The target is a cupin from Bacillota, and the sequence used here may represent a single domain of the protein.

Target sequence: MSIEPEVTIARKKDGLRLTSSNDVFVVEPLFQTHGSMEFYRGYIQPLGQYFSEAHQHGVIEYVTVMAGRLTVEVDGNTYHLDEHDSIRFRADRSHKYVNPSETLTILHFVISYNNR

The binder is an antibody Fv, with residues numbered sequentially along each of its chains, VH and VL.

Starting design: VH: DVQLQESGPSLVKPSQTLSLTCSVTGDSITSDFWSWIRKFPGNRLEYMGYVTYTGSAAYNPSLKSRISITRDTSKNQYYLDLNSVTTEDTATYYCANWNFDYWGQGTLVTVSA VL: DIVLTQSPATLSVTPGNSVSLSCRASQSVYSAVHWYQQKSHESPRLLIKYASSRVSGIPSRFSGSGSGTDFTLSINSVETEDFGMYFCQQDLSNPYTFGGGTKLEIK

Modelled complex:
Amino acid sequence: MSIEPEVTIARKKDGLRLTSSNDVFVVEPLFQTHGSMEFYRGYIQPLGQYFSEAHQHGVIEYVTVMAGRLTVEVDGNTYHLDEHDSIRFRADRSHKYVNPSETLTILHFVISYNNR
Amino acid sequence: DVQLQESGPSLVKPSQTLSLTCSVTGDSITSDFWSWIRKFPGNRLEYMGYVTYTGSAAYNPSLKSRISITRDTSKNQYYLDLNSVTTEDTATYYCANWNFDYWGQGTLVTVSA
Amino acid sequence: DIVLTQSPATLSVTPGNSVSLSCRASQSVYSAVHWYQQKSHESPRLLIKYASSRVSGIPSRFSGSGSGTDFTLSINSVETEDFGMYFCQQDLSNPYTFGGGTKLEIK
Repeated sequence: MSIEPEVTIARKKDGLRLTSSNDVFVVEPLFQTHGSMEFYRGYIQPLGQYFSEAHQHGVIEYVTVMAGRLTVEVDGNTYHLDEHDSIRFRADRSHKYVNPSETLTILHFVISYNNR
Repeated sequence: DVQLQESGPSLVKPSQTLSLTCSVTGDSITSDFWSWIRKFPGNRLEYMGYVTYTGSAAYNPSLKSRISITRDTSKNQYYLDLNSVTTEDTATYYCANWNFDYWGQGTLVTVSA
Repeated sequence: DIVLTQSPATLSVTPGNSVSLSCRASQSVYSAVHWYQQKSHESPRLLIKYASSRVSGIPSRFSGSGSGTDFTLSINSVETEDFGMYFCQQDLSNPYTFGGGTKLEIK
């Protein structure tokens, strides 16, 4: 048997680790598959912004807006997402998330370490 | 091509409200965030704030409650209102998009009795 | 507020020589630093985004480097059109701030 169960649950109430950058962007890790992918929930305060440095070469990031709105800047381009929109981009370059509105933005995002 | 043009008074008396307009052509103001920046005598630049494409605004805390940045999408314009000005507000005022790819020419506003 | 300290305040150079302009942040801004040129009677012109990414149409003699707190704008083989003010700016967090500028002038 592997040490990792076939089914795992990330329960909101079970003290998921909160990772904060300046209290504006709070990240809750949901799942990590060793060396393969990371799955998070994120919260961006009204008019908050978060800058991310480039990830490793070949990293892909997928973001879905679960509530509110999101603006993503990557490769010098700006993309505005409404609730339930998704974006996929190469995250081996700097990028920025912005909450363009007065309500909380909630995201799910996956970082994929796939360079094939 | 996107072009920005500031307009408004060049002279404002202390305690009055400084009001400027930025007219944007070549793109809709709903496609970006839009900023106000000022340059004081002595070449110091100060970022004042921005308005988002949803109409929400974020401000430099040093300007607190005396600043307002708004927009009118039907005119493709956005605005700066700065209340209770003093001579220390004398500066060249610029409008620019959020990423600073495009700047207006700047307009000198002198605050003087 | 994140303070950006630019040095030197004035840099005199003979055209054809190379120069480096410094920008130091009071705390880490990662790579969220941008460089601008402003000539007399003109609006600022963006040169470099994110510490090292040259904007389209900017001559290759301009380059940027650094991360964290120490940033450098380099101009190889300065031309007469390059004289003017240079500013760094951070947009990591509100308020966005500019450095005090470096004046590049002919020697």

The site on the target comprises strand residues Leu47, Gln49, Tyr50, Phe51, Thr71, Glu73, Thr78, His80, Lys96 and Val98, and loop residues Glu53, Arg69, Gly76, Ser94, Pro100, Ser101 and Glu102. All structures are computed models, and the binding outcomes are predictions drawn from them, not measurements.

Initially, VH Phe33 rests on target Thr71, Val98 and Pro100, with CDR-H2 alongside Pro100. Several VL residues surround target Phe51, while VL Asp91 forms a salt bridge with Lys96. Each design mutates the template, meaning the best design so far, and is compared with it.

## Design 1: VH 53 and 54, VL 92

The variant combining VH Y53N/T54I and VL L92G is predicted to bind more tightly than the starting template. In CDR-H2, Asn53 keeps the tyrosine's contact with target His80 but loses Pro100. Ile54 cannot make the threonine's hydrogen bond to the Pro100 backbone, but packs more broadly, against Arg69, Pro100 and Ser101, and VH Ser56 now bonds to that backbone. In CDR-L3, Gly92 gives up most of the leucine's contact with target Phe51. The individual contributions cannot be separated, and all three mutations enter the template.

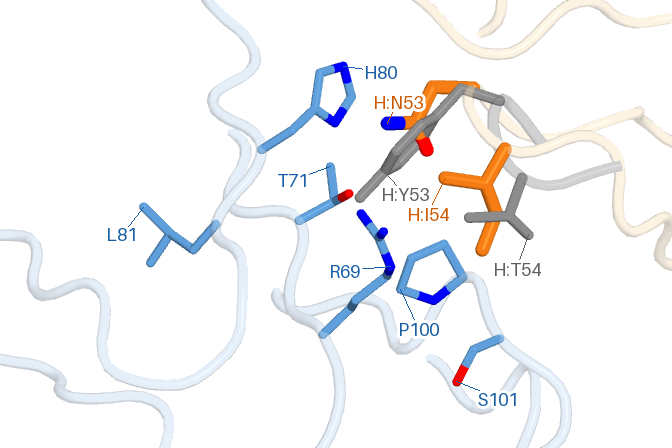
VH T54I and Y53N near target Arg69, His80, Pro100 and Ser101, with old side chains in gray, new ones in orange and target residues in blue. In every panel, a dashed line is a polar contact in that particular model; some don't hold up in repeat predictions, and the text doesn't count them.

## Design 2: VL 91

Introduced into the template, VL D91E impairs predicted binding. This CDR-L3 residue keeps its salt bridge with target Lys96, but loses a backbone hydrogen bond to Gln49 and now lies close to Glu73. The longer side chain probably brings the two negative charges too near each other. Asp91 is retained.

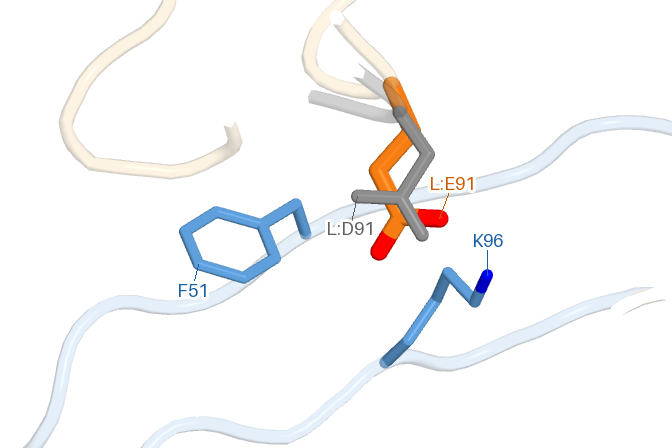
VL D91E with target Phe51 and Lys96.

## Design 3: VH 50

For VH Y50H, the computed verdict is essentially unchanged binding. The CDR-H2 tyrosine only grazes target Leu47 and Val98, and histidine is similarly marginal at Gln49. Hydrogen bonds are both gained and lost elsewhere, and these shifts may offset one another. The template keeps Tyr50.

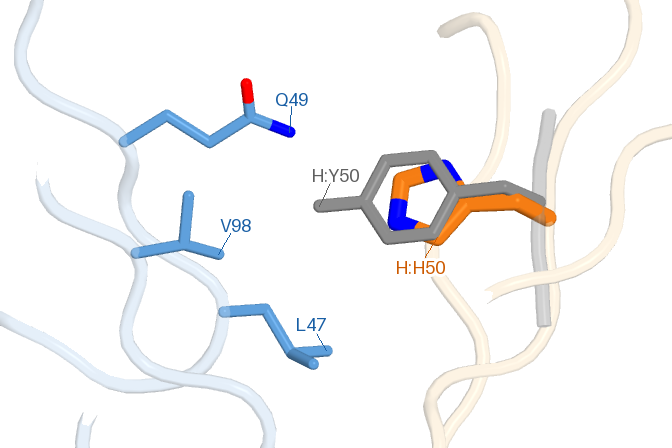
VH Y50H beside target Leu47, Gln49 and Val98.

## Design 4: VH 58

With VH A58L, the modelled Fv binds the target more tightly. Alanine at this CDR-H2 position makes no persistent contact, whereas leucine reaches target Leu47. Pairing two nonpolar side chains plausibly shields them from water, and a hydrogen bond also appears between VH Asn53 and target His80. Leu58 is carried forward.

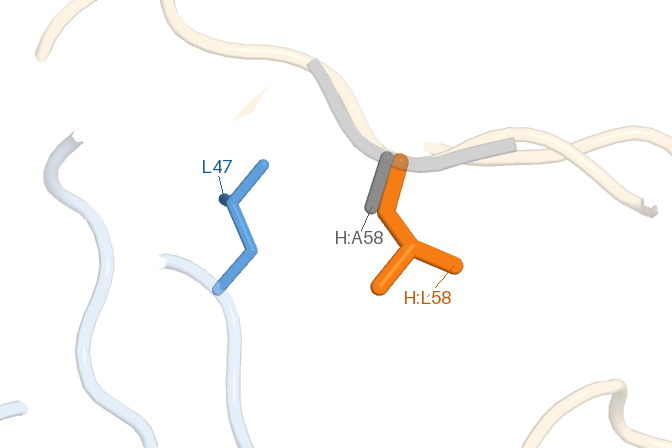
VH A58L next to target Leu47.

## Design 5: VH 33

The VH F33L variant is expected to bind far less avidly. In CDR-H1, phenylalanine lies against target Thr71, His80, Val98 and Pro100. Leucine loses Pro100 and only brushes the others. Since both residues are hydrophobic, the patch appears to need the breadth and flatness of the ring. Phe33 stays.

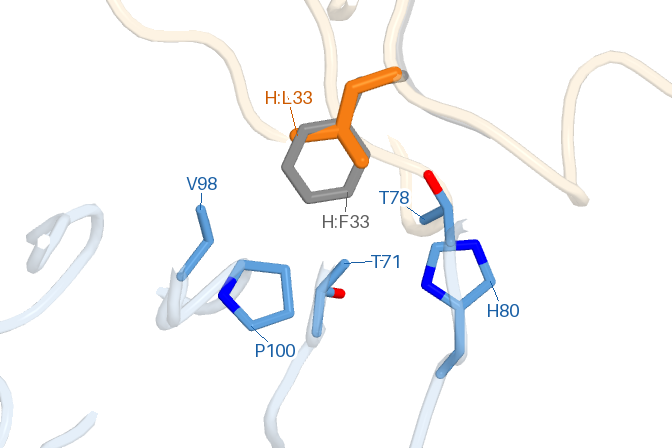
VH F33L among target Thr71, Thr78, His80, Val98 and Pro100.

## Design 6: VH 30, VL 31 and 92

Set against the template, VH T30G with VL S31Y/G92L gives markedly inferior predicted binding. In CDR-L1, Tyr31 lies against target Glu53 but forfeits the serine's hydrogen bonds to Glu53 and Ser94. VL Leu92 restores packing with Phe51. VH Gly30 loses a faint contact with His80, and the bond from VH Asn53 to His80 also disappears. The lost hydrogen bonds are a plausible cause, although no single mutation can be blamed. None is adopted.

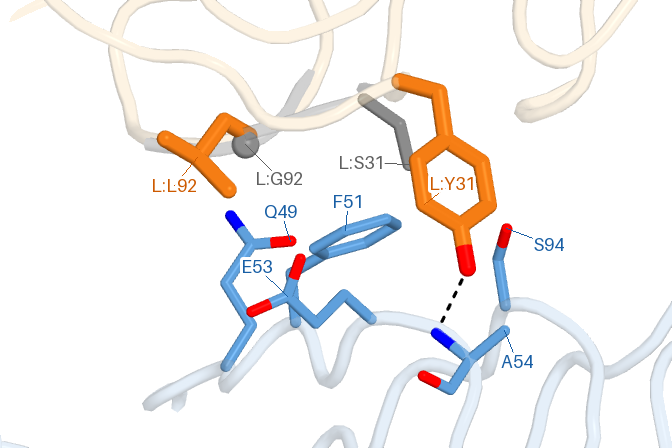
VL S31Y/G92L near target Gln49, Phe51, Glu53 and Ser94.

## Design 7: VL 92

The VL G92N variant should bind about as well as the template. Glycine scarcely meets target Gln49 and Phe51, while asparagine gains a backbone hydrogen bond to Gln49. Such a bond may add little when it merely replaces one to water. Gly92 remains.

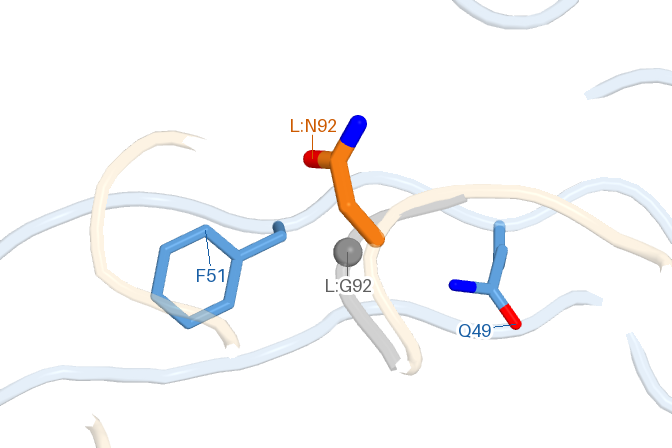
VL G92N beside target Gln49 and Phe51.

## Design 8: VL 30

Placed in the template, VL Y30K boosts predicted binding. Like the tyrosine, the CDR-L1 lysine packs against target Phe51 and Glu53, and it adds a hydrogen bond to the Phe51 backbone. VL Asp91 also gains a backbone bond to target Lys96. Lysine's aliphatic stem and polar tip seem to suit this mixed surface, and its charge may complement Glu53, although no salt bridge is modelled. Lys30 joins the template.

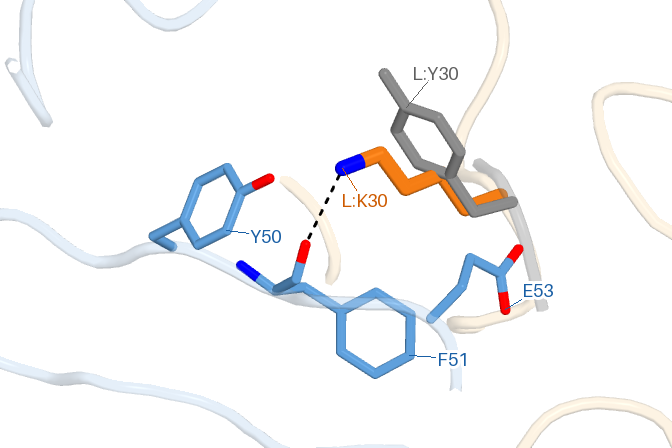
VL Y30K with target Tyr50, Phe51 and Glu53.

## Design 9: VH 56 and 99, VL 31

For VH S56A/N99T together with VL S31N, the computed verdict is improved binding. VH Ala56 extends the serine's contact with target Glu102 to Ser101. In CDR-H3, Thr99 gives up the asparagine's hydrogen bond to Thr78, but neighbouring Trp98 takes it over and also packs against Glu73. VL Asn31 keeps a backbone bond to Glu53 and exchanges the other bond to that residue for one to Ser94. A better-seated Trp98 may contribute, but the gain belongs to the set, and all three mutations are kept.

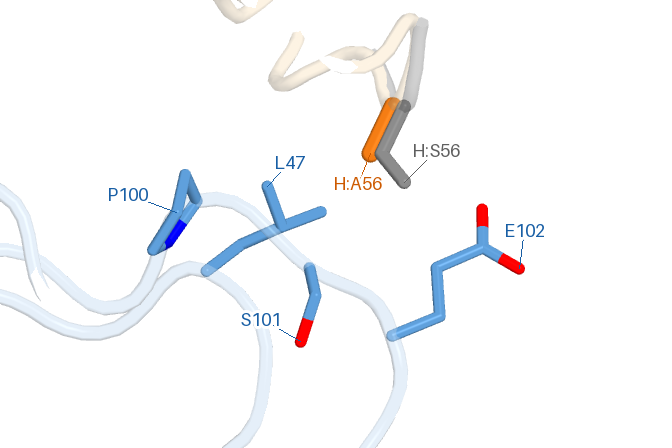
VH S56A near target Leu47, Pro100, Ser101 and Glu102.

## Design 10: VH 50

With VH Y50N, the modelled binder holds the target more loosely. Tyrosine makes only a glancing contact with target Val98 and asparagine makes no steady one, so the contacts explain little. Because histidine was tolerated here, a ring may help support neighbouring binder residues. Tyr50 is retained.

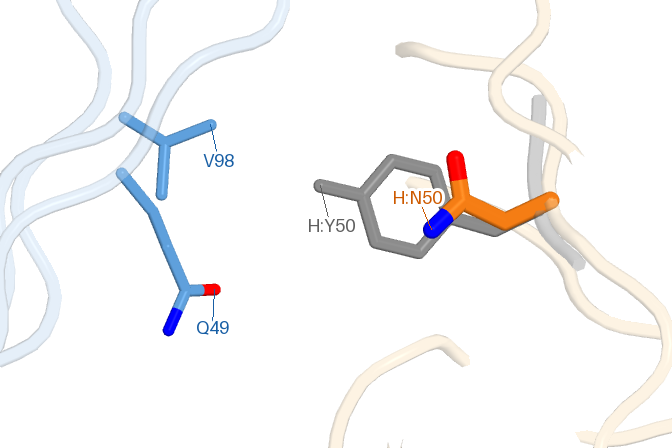
VH Y50N with target Gln49 and Val98.

## Design 11: VH 53 and 58, VL 94

The combination of VH N53E/L58Q and VL N94D is expected to bind less avidly. VH Glu53 gains a salt bridge with target Arg69 and packing with Pro100, but loses the hydrogen bond to His80. VH Gln58, like the leucine in this template, barely reaches Leu47, and VL residue 94 remains peripheral to Gln49. The cost of desolvating new charges may outweigh the salt bridge, though the cause is unresolved. The template is unchanged.

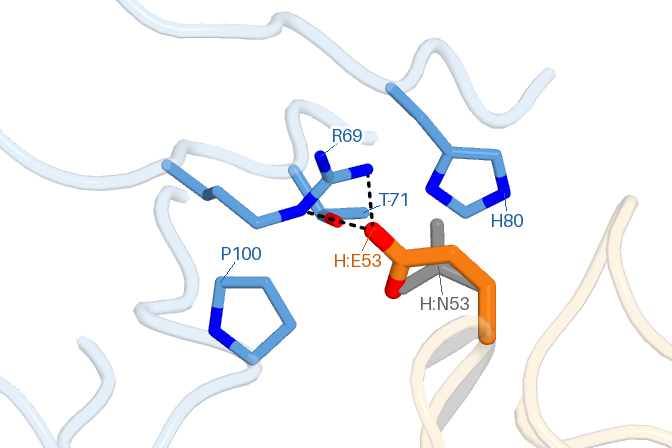
VH N53E among target Arg69, Thr71, His80 and Pro100.

## Design 12: VH 33, 54 and 56

Compared with the template, VH F33I/I54R/A56L is far inferior in predicted binding. Ile33 keeps only target Thr71 from the patch that phenylalanine covered. Arg54 preserves the isoleucine's packing but places a positive charge beside target Arg69, while Leu56 adds contacts with Leu47 and Pro100. Given design 5, losing the ring is a likely cause, perhaps compounded by charge repulsion. These mutations are discarded.

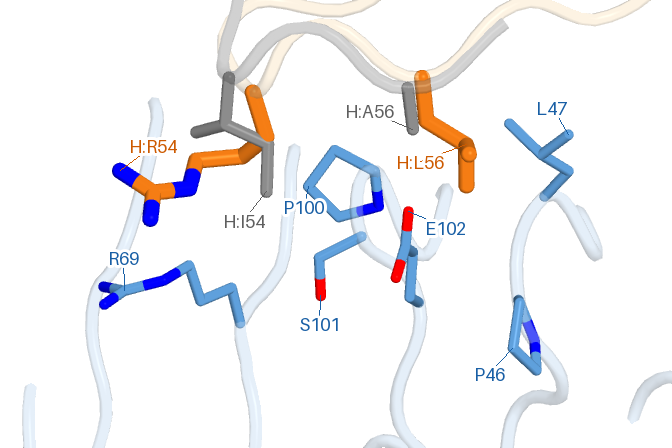
VH A56L and I54R near target Leu47, Arg69, Pro100, Ser101 and Glu102.

## Design 13: VH 31

The VH S31R variant should bind much as the template does. Serine and arginine make the same backbone hydrogen bond from CDR-H1 to target His80, which probably explains why the side chain matters little. Ser31 stays.

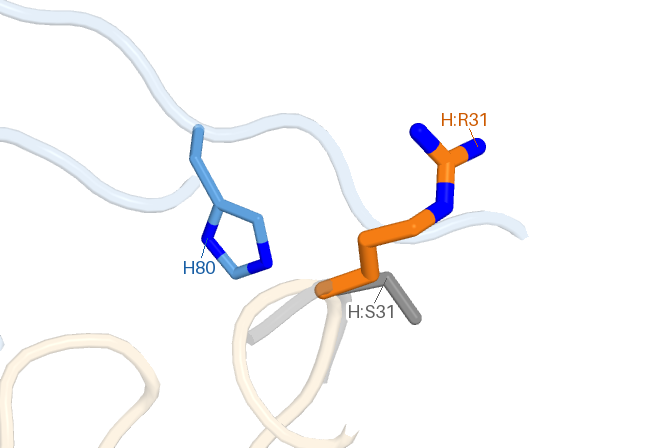
VH S31R beside target His80.

## Design 14: VH 32 and 53, VL 96

Introduced together, VH D32S/N53L and VL Y96W weaken predicted binding. VH residue 32 is marginal in either form. VH Leu53 gains packing with target Pro100 but cannot make the asparagine's hydrogen bond to His80. VL Trp96 still bonds to Gln49, yet loses the tyrosine's bond to Lys96. VH Trp98 also shifts toward Thr71, losing Glu73, Thr78 and Lys96. Any of these losses could contribute, and no mutation is carried forward.

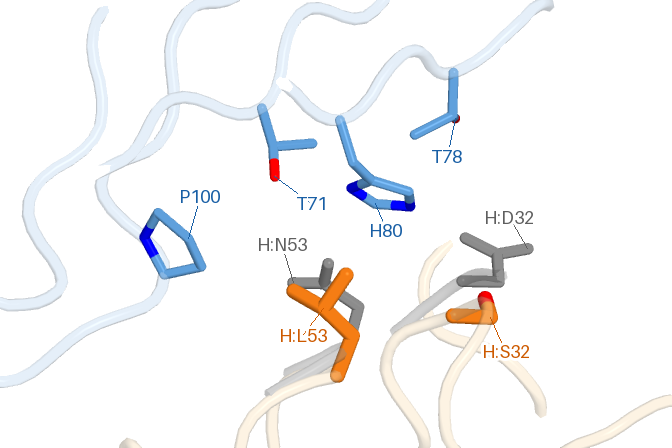
VH N53L and D32S near target Thr71, Thr78, His80 and Pro100.

## Design 15: VH 57

For VH A57S, the computed verdict is steady binding. Both residues lie at the fringe of the interface, scarcely reaching target Leu47, and the added hydroxyl finds no partner on the target. Ala57 is retained.

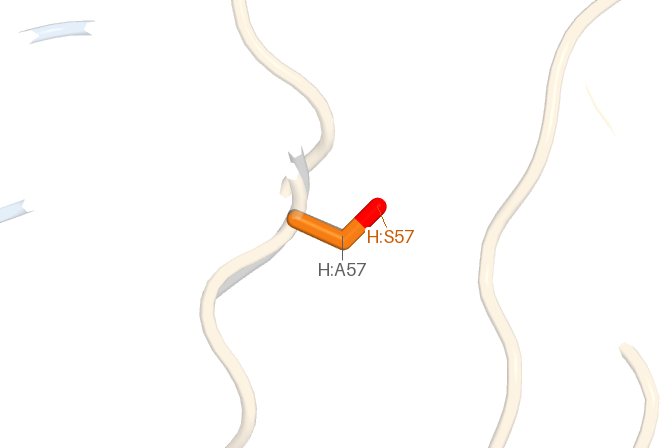
VH A57S, with no target residue close enough to be drawn.

## The final design and the target's preferences

The best design overall is design 9, which carries VH Y53N/T54I/S56A/A58L/N99T and VL Y30K/S31N/L92G. It is predicted to bind far better than the starting Fv, and its interface is modelled with confidence.

Final design: VH: DVQLQESGPSLVKPSQTLSLTCSVTGDSITSDFWSWIRKFPGNRLEYMGYVTNIGAALYNPSLKSRISITRDTSKNQYYLDLNSVTTEDTATYYCANWTFDYWGQGTLVTVSA VL: DIVLTQSPATLSVTPGNSVSLSCRASQSVKNAVHWYQQKSHESPRLLIKYASSRVSGIPSRFSGSGSGTDFTLSINSVETEDFGMYFCQQDGSNPYTFGGGTKLEIK

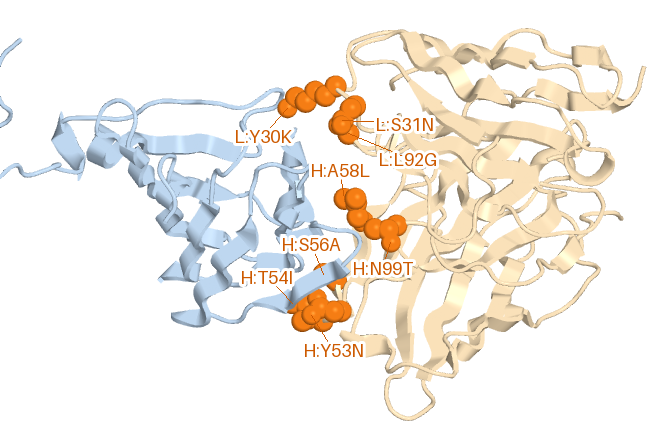
The final complex, with the target in pale blue, the binder in pale orange and side chains that differ from the start as orange spheres.

The predictions favor a broad aromatic ring at VH 33, covering target Thr71, His80, Val98 and Pro100, and a short acid at VL 91, pairing with Lys96 while staying clear of Glu73. They also favor lysine at VL 30 against target Phe51 and Glu53, leucine at VH 58 near Leu47, and a ring at VH 50. VH Trp98 and VL Tyr50 make central contacts but were never varied.

Evidence from combined mutations is less certain. It points to hydrogen-bonding residues at VH 53 for target His80, at VL 31 for Glu53 and Ser94, and at VL 96 for Gln49 and Lys96, with nonpolar VH Ile54 and Ala56 along the Pro100 loop. VH 31, VH 57 and VL 92 tolerate the single substitutions tried. The models argue against aliphatic replacements for VH Phe33, like charges near target Glu73 or possibly Arg69, and exchanging established hydrogen bonds for extra bulk.